Designing a nanobody against an Actinomadura SH3 domain-containing protein

Arginines and lysines surround exposed hydrophobic side chains at this site, so a binder has to cover nonpolar surface while accommodating positive charge. The target is an SH3 domain-containing protein from Actinomadura, possibly just one domain of it, and the binder is a 112-residue nanobody. All structures and binding effects here are computed predictions, not experimental findings.

Target sequence: MRSTIRTGIALSISGLATGGLALLAPASEAQVTTAPTSVAVAQRPPVCRYTVEARHGLHVRQKPGGRILGVLPNGKIIFADCRATHGWVQLRGGVKQKFVGKYVAHRYLARY

Starting binder: EVQLVESGGGLVQAGGSLRLSCVASGITISNSPLAWYRQPPGNERDWVATIMEGSAHYADSVKGRFTVSRDNAKNTLYLQMNSLEPEDTATYYCWDSNAKIWGQGTLVTVSS

Numbering is sequential along each chain and follows no antibody scheme. Mutations are always in the binder, and each design is built on and compared with the current lead, initially the starting binder.

H57F+K100R is probably a neutral change in predicted binding. In CDR2, phenylalanine keeps the histidine's packing on target R49, F79 and Y112 but cannot hydrogen-bond to R49. In CDR3, arginine adds packing on target R44 and R92 while placing positive charge near both. Gains and losses may cancel, and the lead stays.

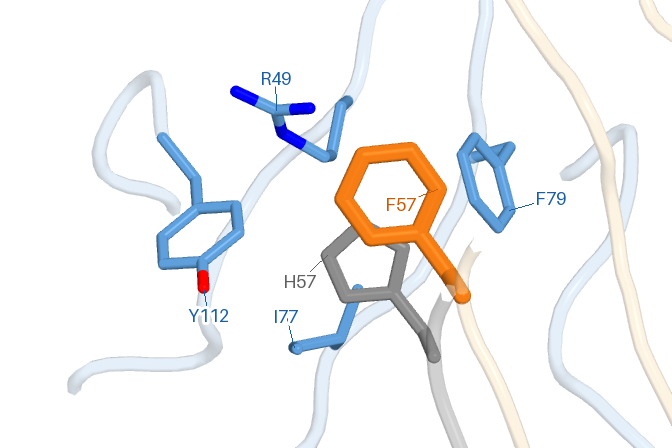
H57F beside target R49, I77, F79 and Y112, with the old side chain gray, the new one orange and target residues blue. The close-ups each come from a single predicted structure, whose polar contacts are dashed; some don't hold up in repeat predictions, and the text doesn't count them.

The S55T+H57K+N98R+A99V design is predicted to engage the target far less strongly than the current lead. Binder S55 and H57 both hydrogen-bond to target R49 in the lead, while N98 and A99 only graze the surface. The variant has no reliable pose. Adding two positive charges near target arginines is a plausible cause, though no mutation is isolated.

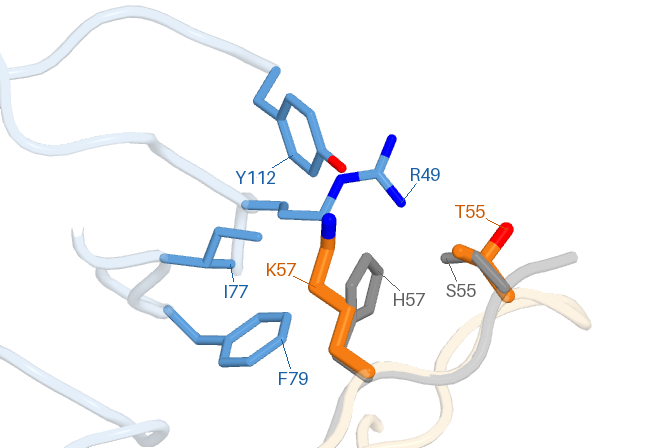
H57K and S55T laid onto the earlier pose, with target R49, I77, F79 and Y112.

Swap in M52F+H57F and the binder ends up weaker in the model. Where methionine touches target R49 and F79, the new F52 reaches only F79. Binder F57 picks up target I77 but again gives up the hydrogen bond to R49. The pair is dropped.

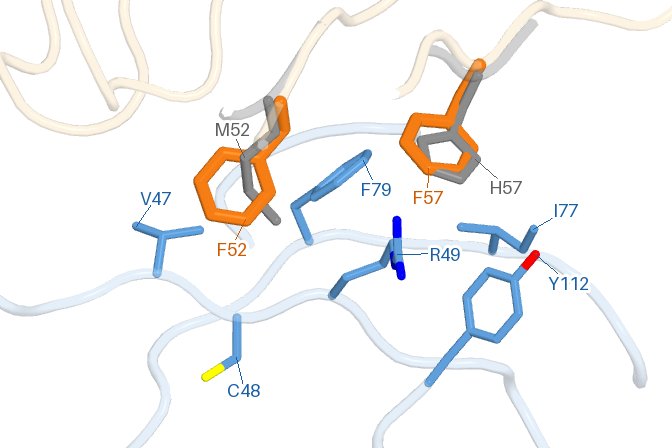
H57F and M52F with target V47, R49, I77, F79 and Y112.

Should the binder carry M52F alone, its predicted affinity rises sharply. Binder F52 packs on both target R49 and F79, its backbone hydrogen-bonds to R49, and binder P33 gains contact with F79. A flat ring seems well suited to lying against arginine and another aromatic. The previous design differs only by H57F, so histidine is preferred at 57 alongside F52. This becomes the current lead.

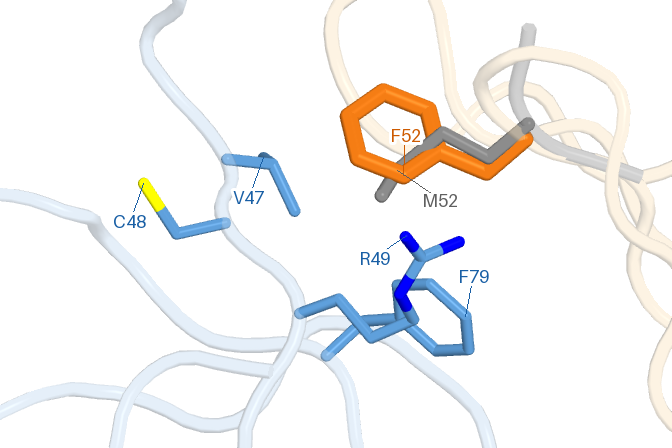
M52F with target V47, C48, R49 and F79.

S97T pushes predicted binding steeply downward. This CDR3 serine packs on target V47 and hydrogen-bonds to the backbone of R92. Threonine packs on both but loses the bond, and binder F52 loses its hold on target R49. A branch so near the backbone may disturb the fit of neighbouring loops. Serine stays.

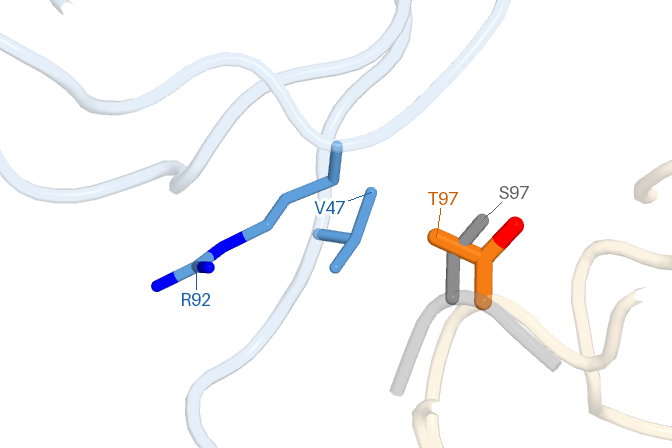
S97T with target V47 and R92.

For S55E+K100M, the computed verdict is beneficial. At CDR2 position 55, a serine that skims target R49 becomes a glutamate that forms a salt bridge with it. Methionine removes the lysine's charge near target R92 and packs on R44 and R92, while binder S97 and N98 gain backbone hydrogen bonds to R92. Both mutations suit a positive surface, but their contributions cannot be separated. This is now the current lead.

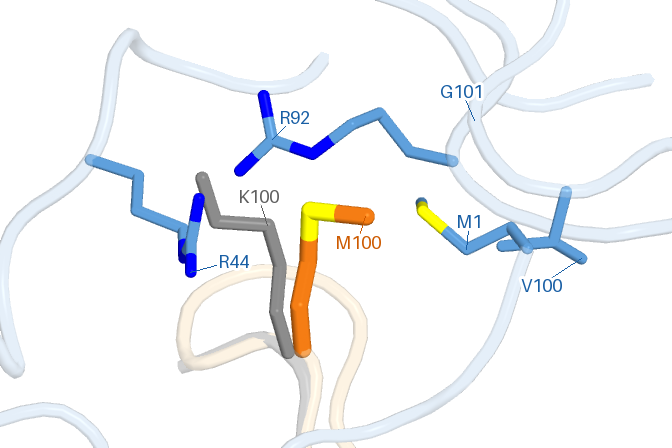
K100M, with the old binder laid onto the new pose, near target R44, R92, V100 and G101.

P33T+H57R+M100D+I101V probably makes a far worse binder, by prediction. It replaces binder P33, which rests on target V47 and F79, along with H57 at target R49 and M100 against target R44 and R92. Binder I101 has no steady contact to lose. No dependable pose emerges, so blaming lost nonpolar packing or an arginine facing R49 is only inference. The lead is unchanged.

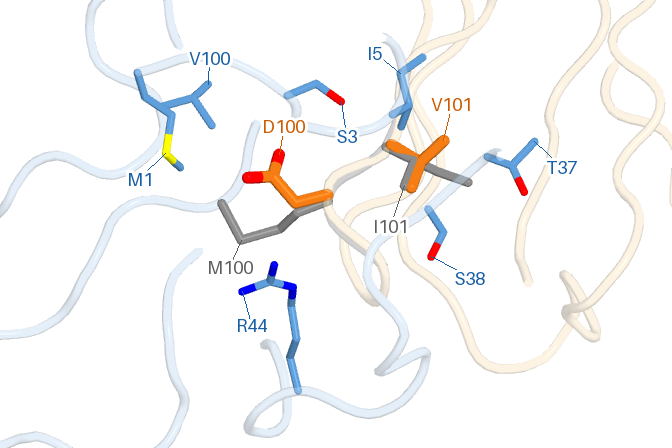
M100D and I101V laid onto the earlier pose, with target residues including R44 and V100.

The E55L+S97E design is modelled to engage the target about as strongly as the current lead. Leucine forfeits the salt bridge to target R49. Glutamate at 97 trades target V47 and one hydrogen bond for packing on F79 and G93, and makes no salt bridge with R92. The new packing may offset the losses, but neither mutation is carried forward.

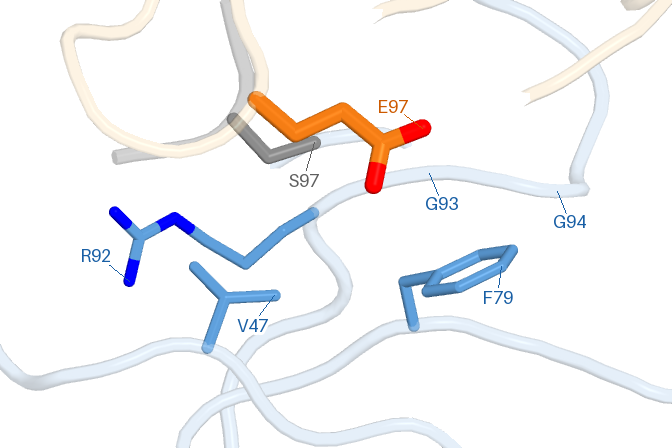
S97E with target V47, F79, R92, G93 and G94.

Swap in F52R+E55Y+H57Y+N98D and the predicted complex ends up much weaker. The pose shifts, and binder R52 exchanges the ring's contacts with target R49 and F79 for a hydrogen bond to the V47 backbone. Binder Y57 still hydrogen-bonds to target R49, but Y55 loses the salt bridge. A new one between binder D98 and target R92 does not rescue the design.

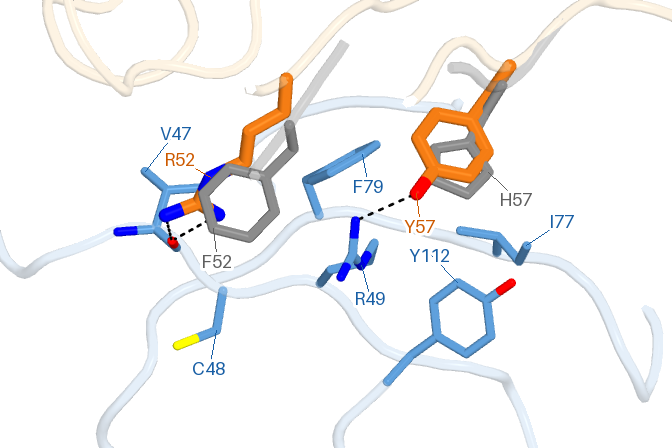
H57Y and F52R with target V47, R49, I77, F79 and Y112.

Should the binder carry E55P+I101L, its affinity is expected to fall. Proline gives up the salt bridge to target R49, and binder F52 and E53 lose interactions with the same arginine. Position 101 has no steady contact either way. Since leucine at 55 is tolerated alongside S97E, proline's backbone constraint may matter more than the missing charge. The current lead stands.

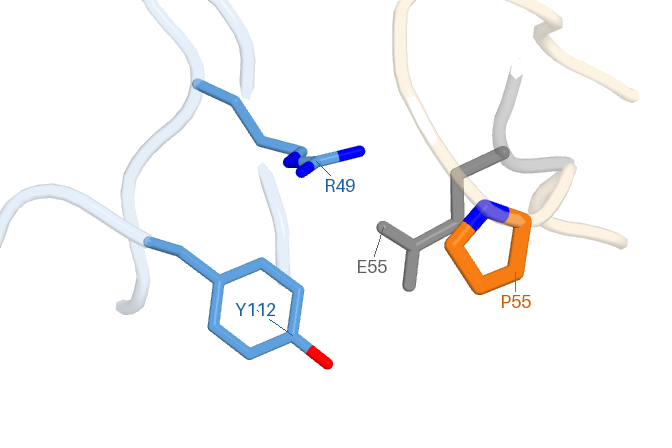
E55P with target R49 and Y112.

S30A+N31Y+P33V+W95F pushes computed binding upward. In CDR1, positions 30 and 31 make no steady contact before or after, and valine at 33 keeps target V47 but releases F79. In CDR3, F95 retains packing on target V100 without the tryptophan's hydrogen bond to the R92 backbone. The pose shifts, bringing binder I27 and S32 onto target R44 and binder F52 onto target C48. That reseating may explain the gain, and all four mutations enter the current lead.

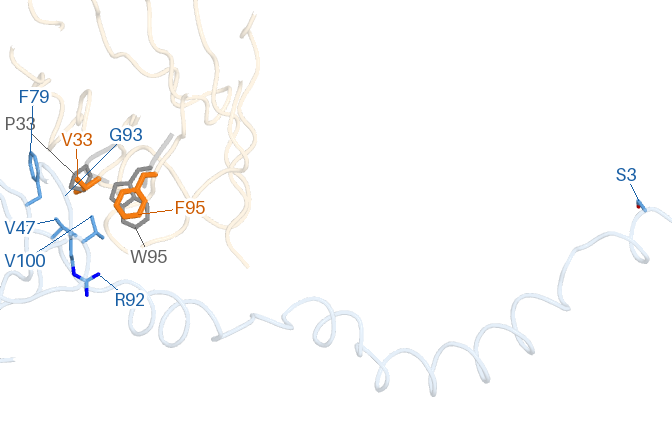
W95F and P33V with target V47, F79, R92, G93 and V100.

For I27F, the modelled effect is inconsequential. Either side chain at this CDR1 position packs on target R44, although binder N98 loses its hydrogen bond to that arginine in the variant. The larger ring appears to add little, so isoleucine stays.

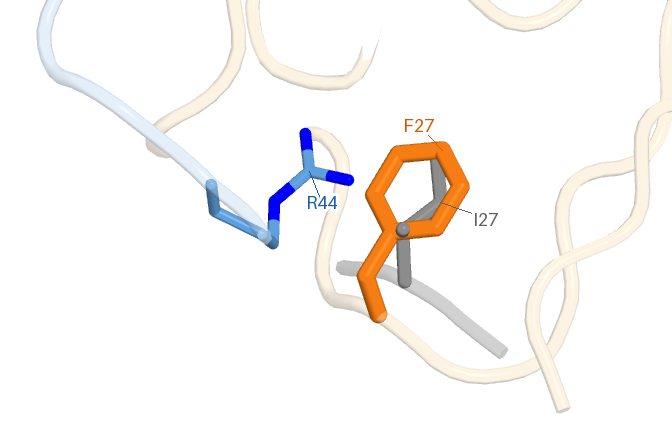
I27F with target R44.

I27Q+F52L+F95L+N98Y is probably a much poorer binder, according to the model. Binder Q27 trades packing on target R44 for a hydrogen bond, and L95 still touches target V100. Binder L52 keeps target F79 and gains V47 but loses C48 and R49, while Y98 lacks the asparagine's hydrogen bonds to target R44 and R92. Loosening contact with several arginines at once is a likely cost, and the design is set aside.

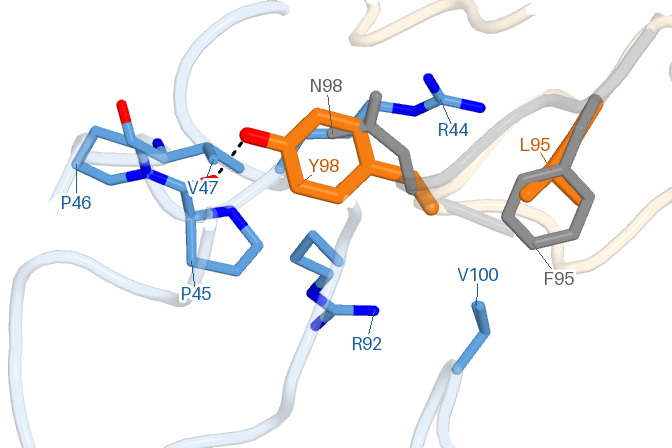
N98Y and F95L, with the old binder laid onto the new pose, near target R44, P45, V47, R92 and V100.

The I27Q+H57W+S97E+M100I design engages the target far less strongly than the current lead in the prediction. Binder Q27 adds a hydrogen bond to target R44, but W57 loses the one to R49 and E97 loses one to the R92 backbone. Binder I100 only brushes the surface that methionine covers. Although unchanged, binder F52 comes away from target C48, R49 and F79, which may be the main damage. Nothing is kept.

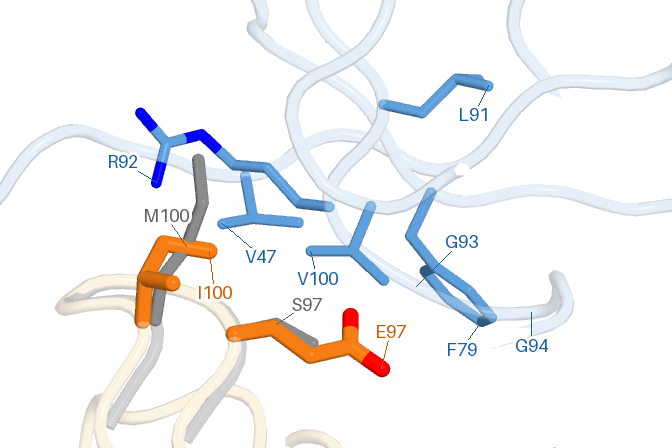
S97E and M100I with target V47, F79, R92, G93 and V100.

Swap in V33T+S97R and the binder ends up far weaker in the model, with no trustworthy pose. Threonine puts a hydroxyl where valine meets target V47, and arginine puts bulk and positive charge where serine hydrogen-bonds to target R92. Either could be responsible, and both are dropped.

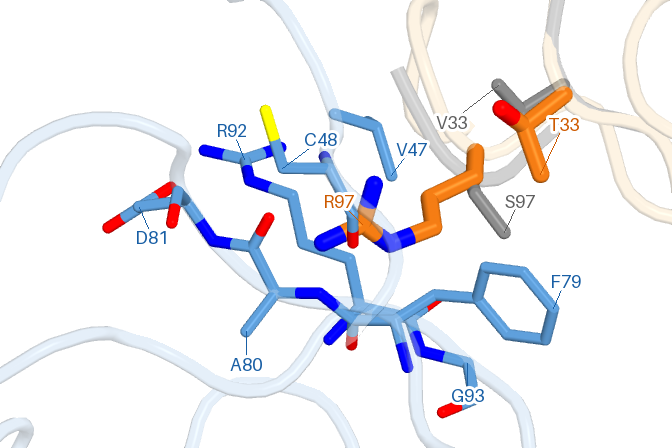
S97R and V33T laid onto the earlier pose, with target V47, F79, R92 and G93.

Should the binder carry S97L, its predicted affinity holds steady. Leucine loses the serine's side-chain hydrogen bond but keeps the backbone one to target R92 and adds packing on F79 and G93. There is evidently room here, which suggests that threonine's trouble lies in its branching and not its size. The lead keeps serine.

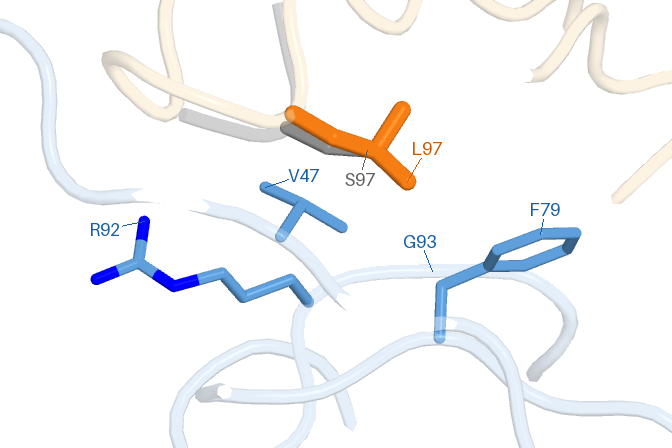
S97L with target V47, F79, R92 and G93.

M100R leaves computed binding about where it is. Methionine lies across target Q90, R92, V100 and G101, whereas arginine packs only on V100 and brings like charge near R92. The contacts do not explain why this costs so little. Methionine stays.

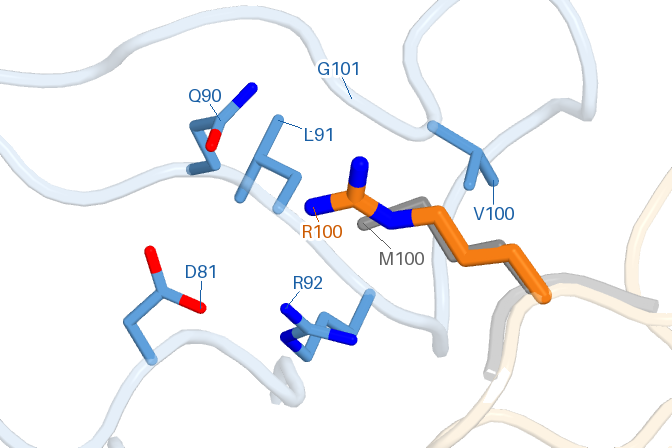
M100R with target Q90, R92, V100 and G101.

For M100L, the predicted verdict is neutral. Leucine packs on target R92 alone, so the methionine's wider contacts seem dispensable. The current lead is retained.

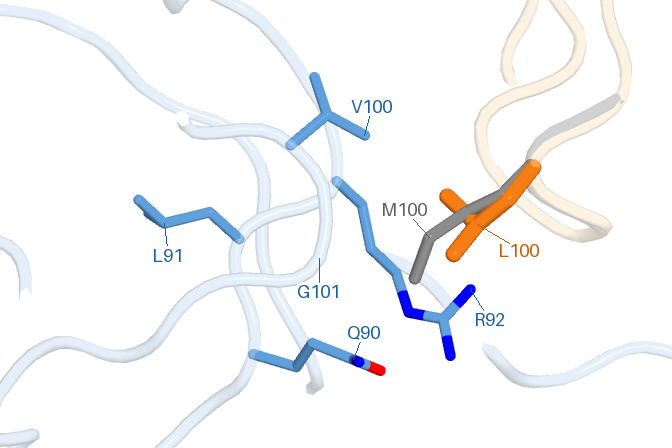
M100L with target Q90, R92, V100 and G101.

The best design overall carries S30A+N31Y+P33V+M52F+S55E+W95F+K100M. It has a confidently modelled interface and is predicted to bind far better than the starting binder.

Final binder: EVQLVESGGGLVQAGGSLRLSCVASGITIAYSVLAWYRQPPGNERDWVATIFEGEAHYADSVKGRFTVSRDNAKNTLYLQMNSLEPEDTATYYCFDSNAMIWGQGTLVTVSS

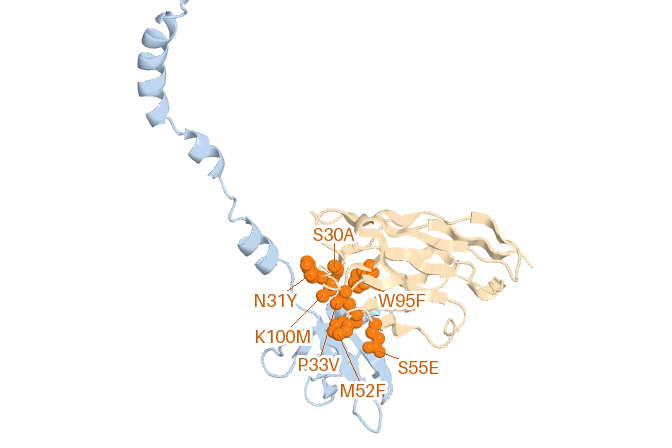
The whole final complex, with the target pale blue, the binder pale orange and side chains that differ from the start as orange spheres.

The predictions favor a binder that grips target R49 and F79 through CDR2, with phenylalanine at 52, the clearest single gain, and a hydrogen-bonding histidine at 57. Glutamate at 55 complements target R49, though it does not appear essential. In CDR3, they favor serine or leucine at 97 and retaining N98 between target R44 and R92, while position 100 accepts methionine, leucine or arginine. Nonpolar side chains at binder 27, 33 and 95 cover target R44, V47 and V100, respectively.

The framework also contributes, although no mutation tests it: binder E44 and D46 pair with target K96 and K98, and binder Y37, R45 and W102 hold target Q97. The predictions argue against threonine at 97 and against combinations that pull binder F52 off target R49. Proline at 55 and positive charge at 52, 57, 97 or 98 are also best avoided, with the caveat that each appears only alongside other mutations.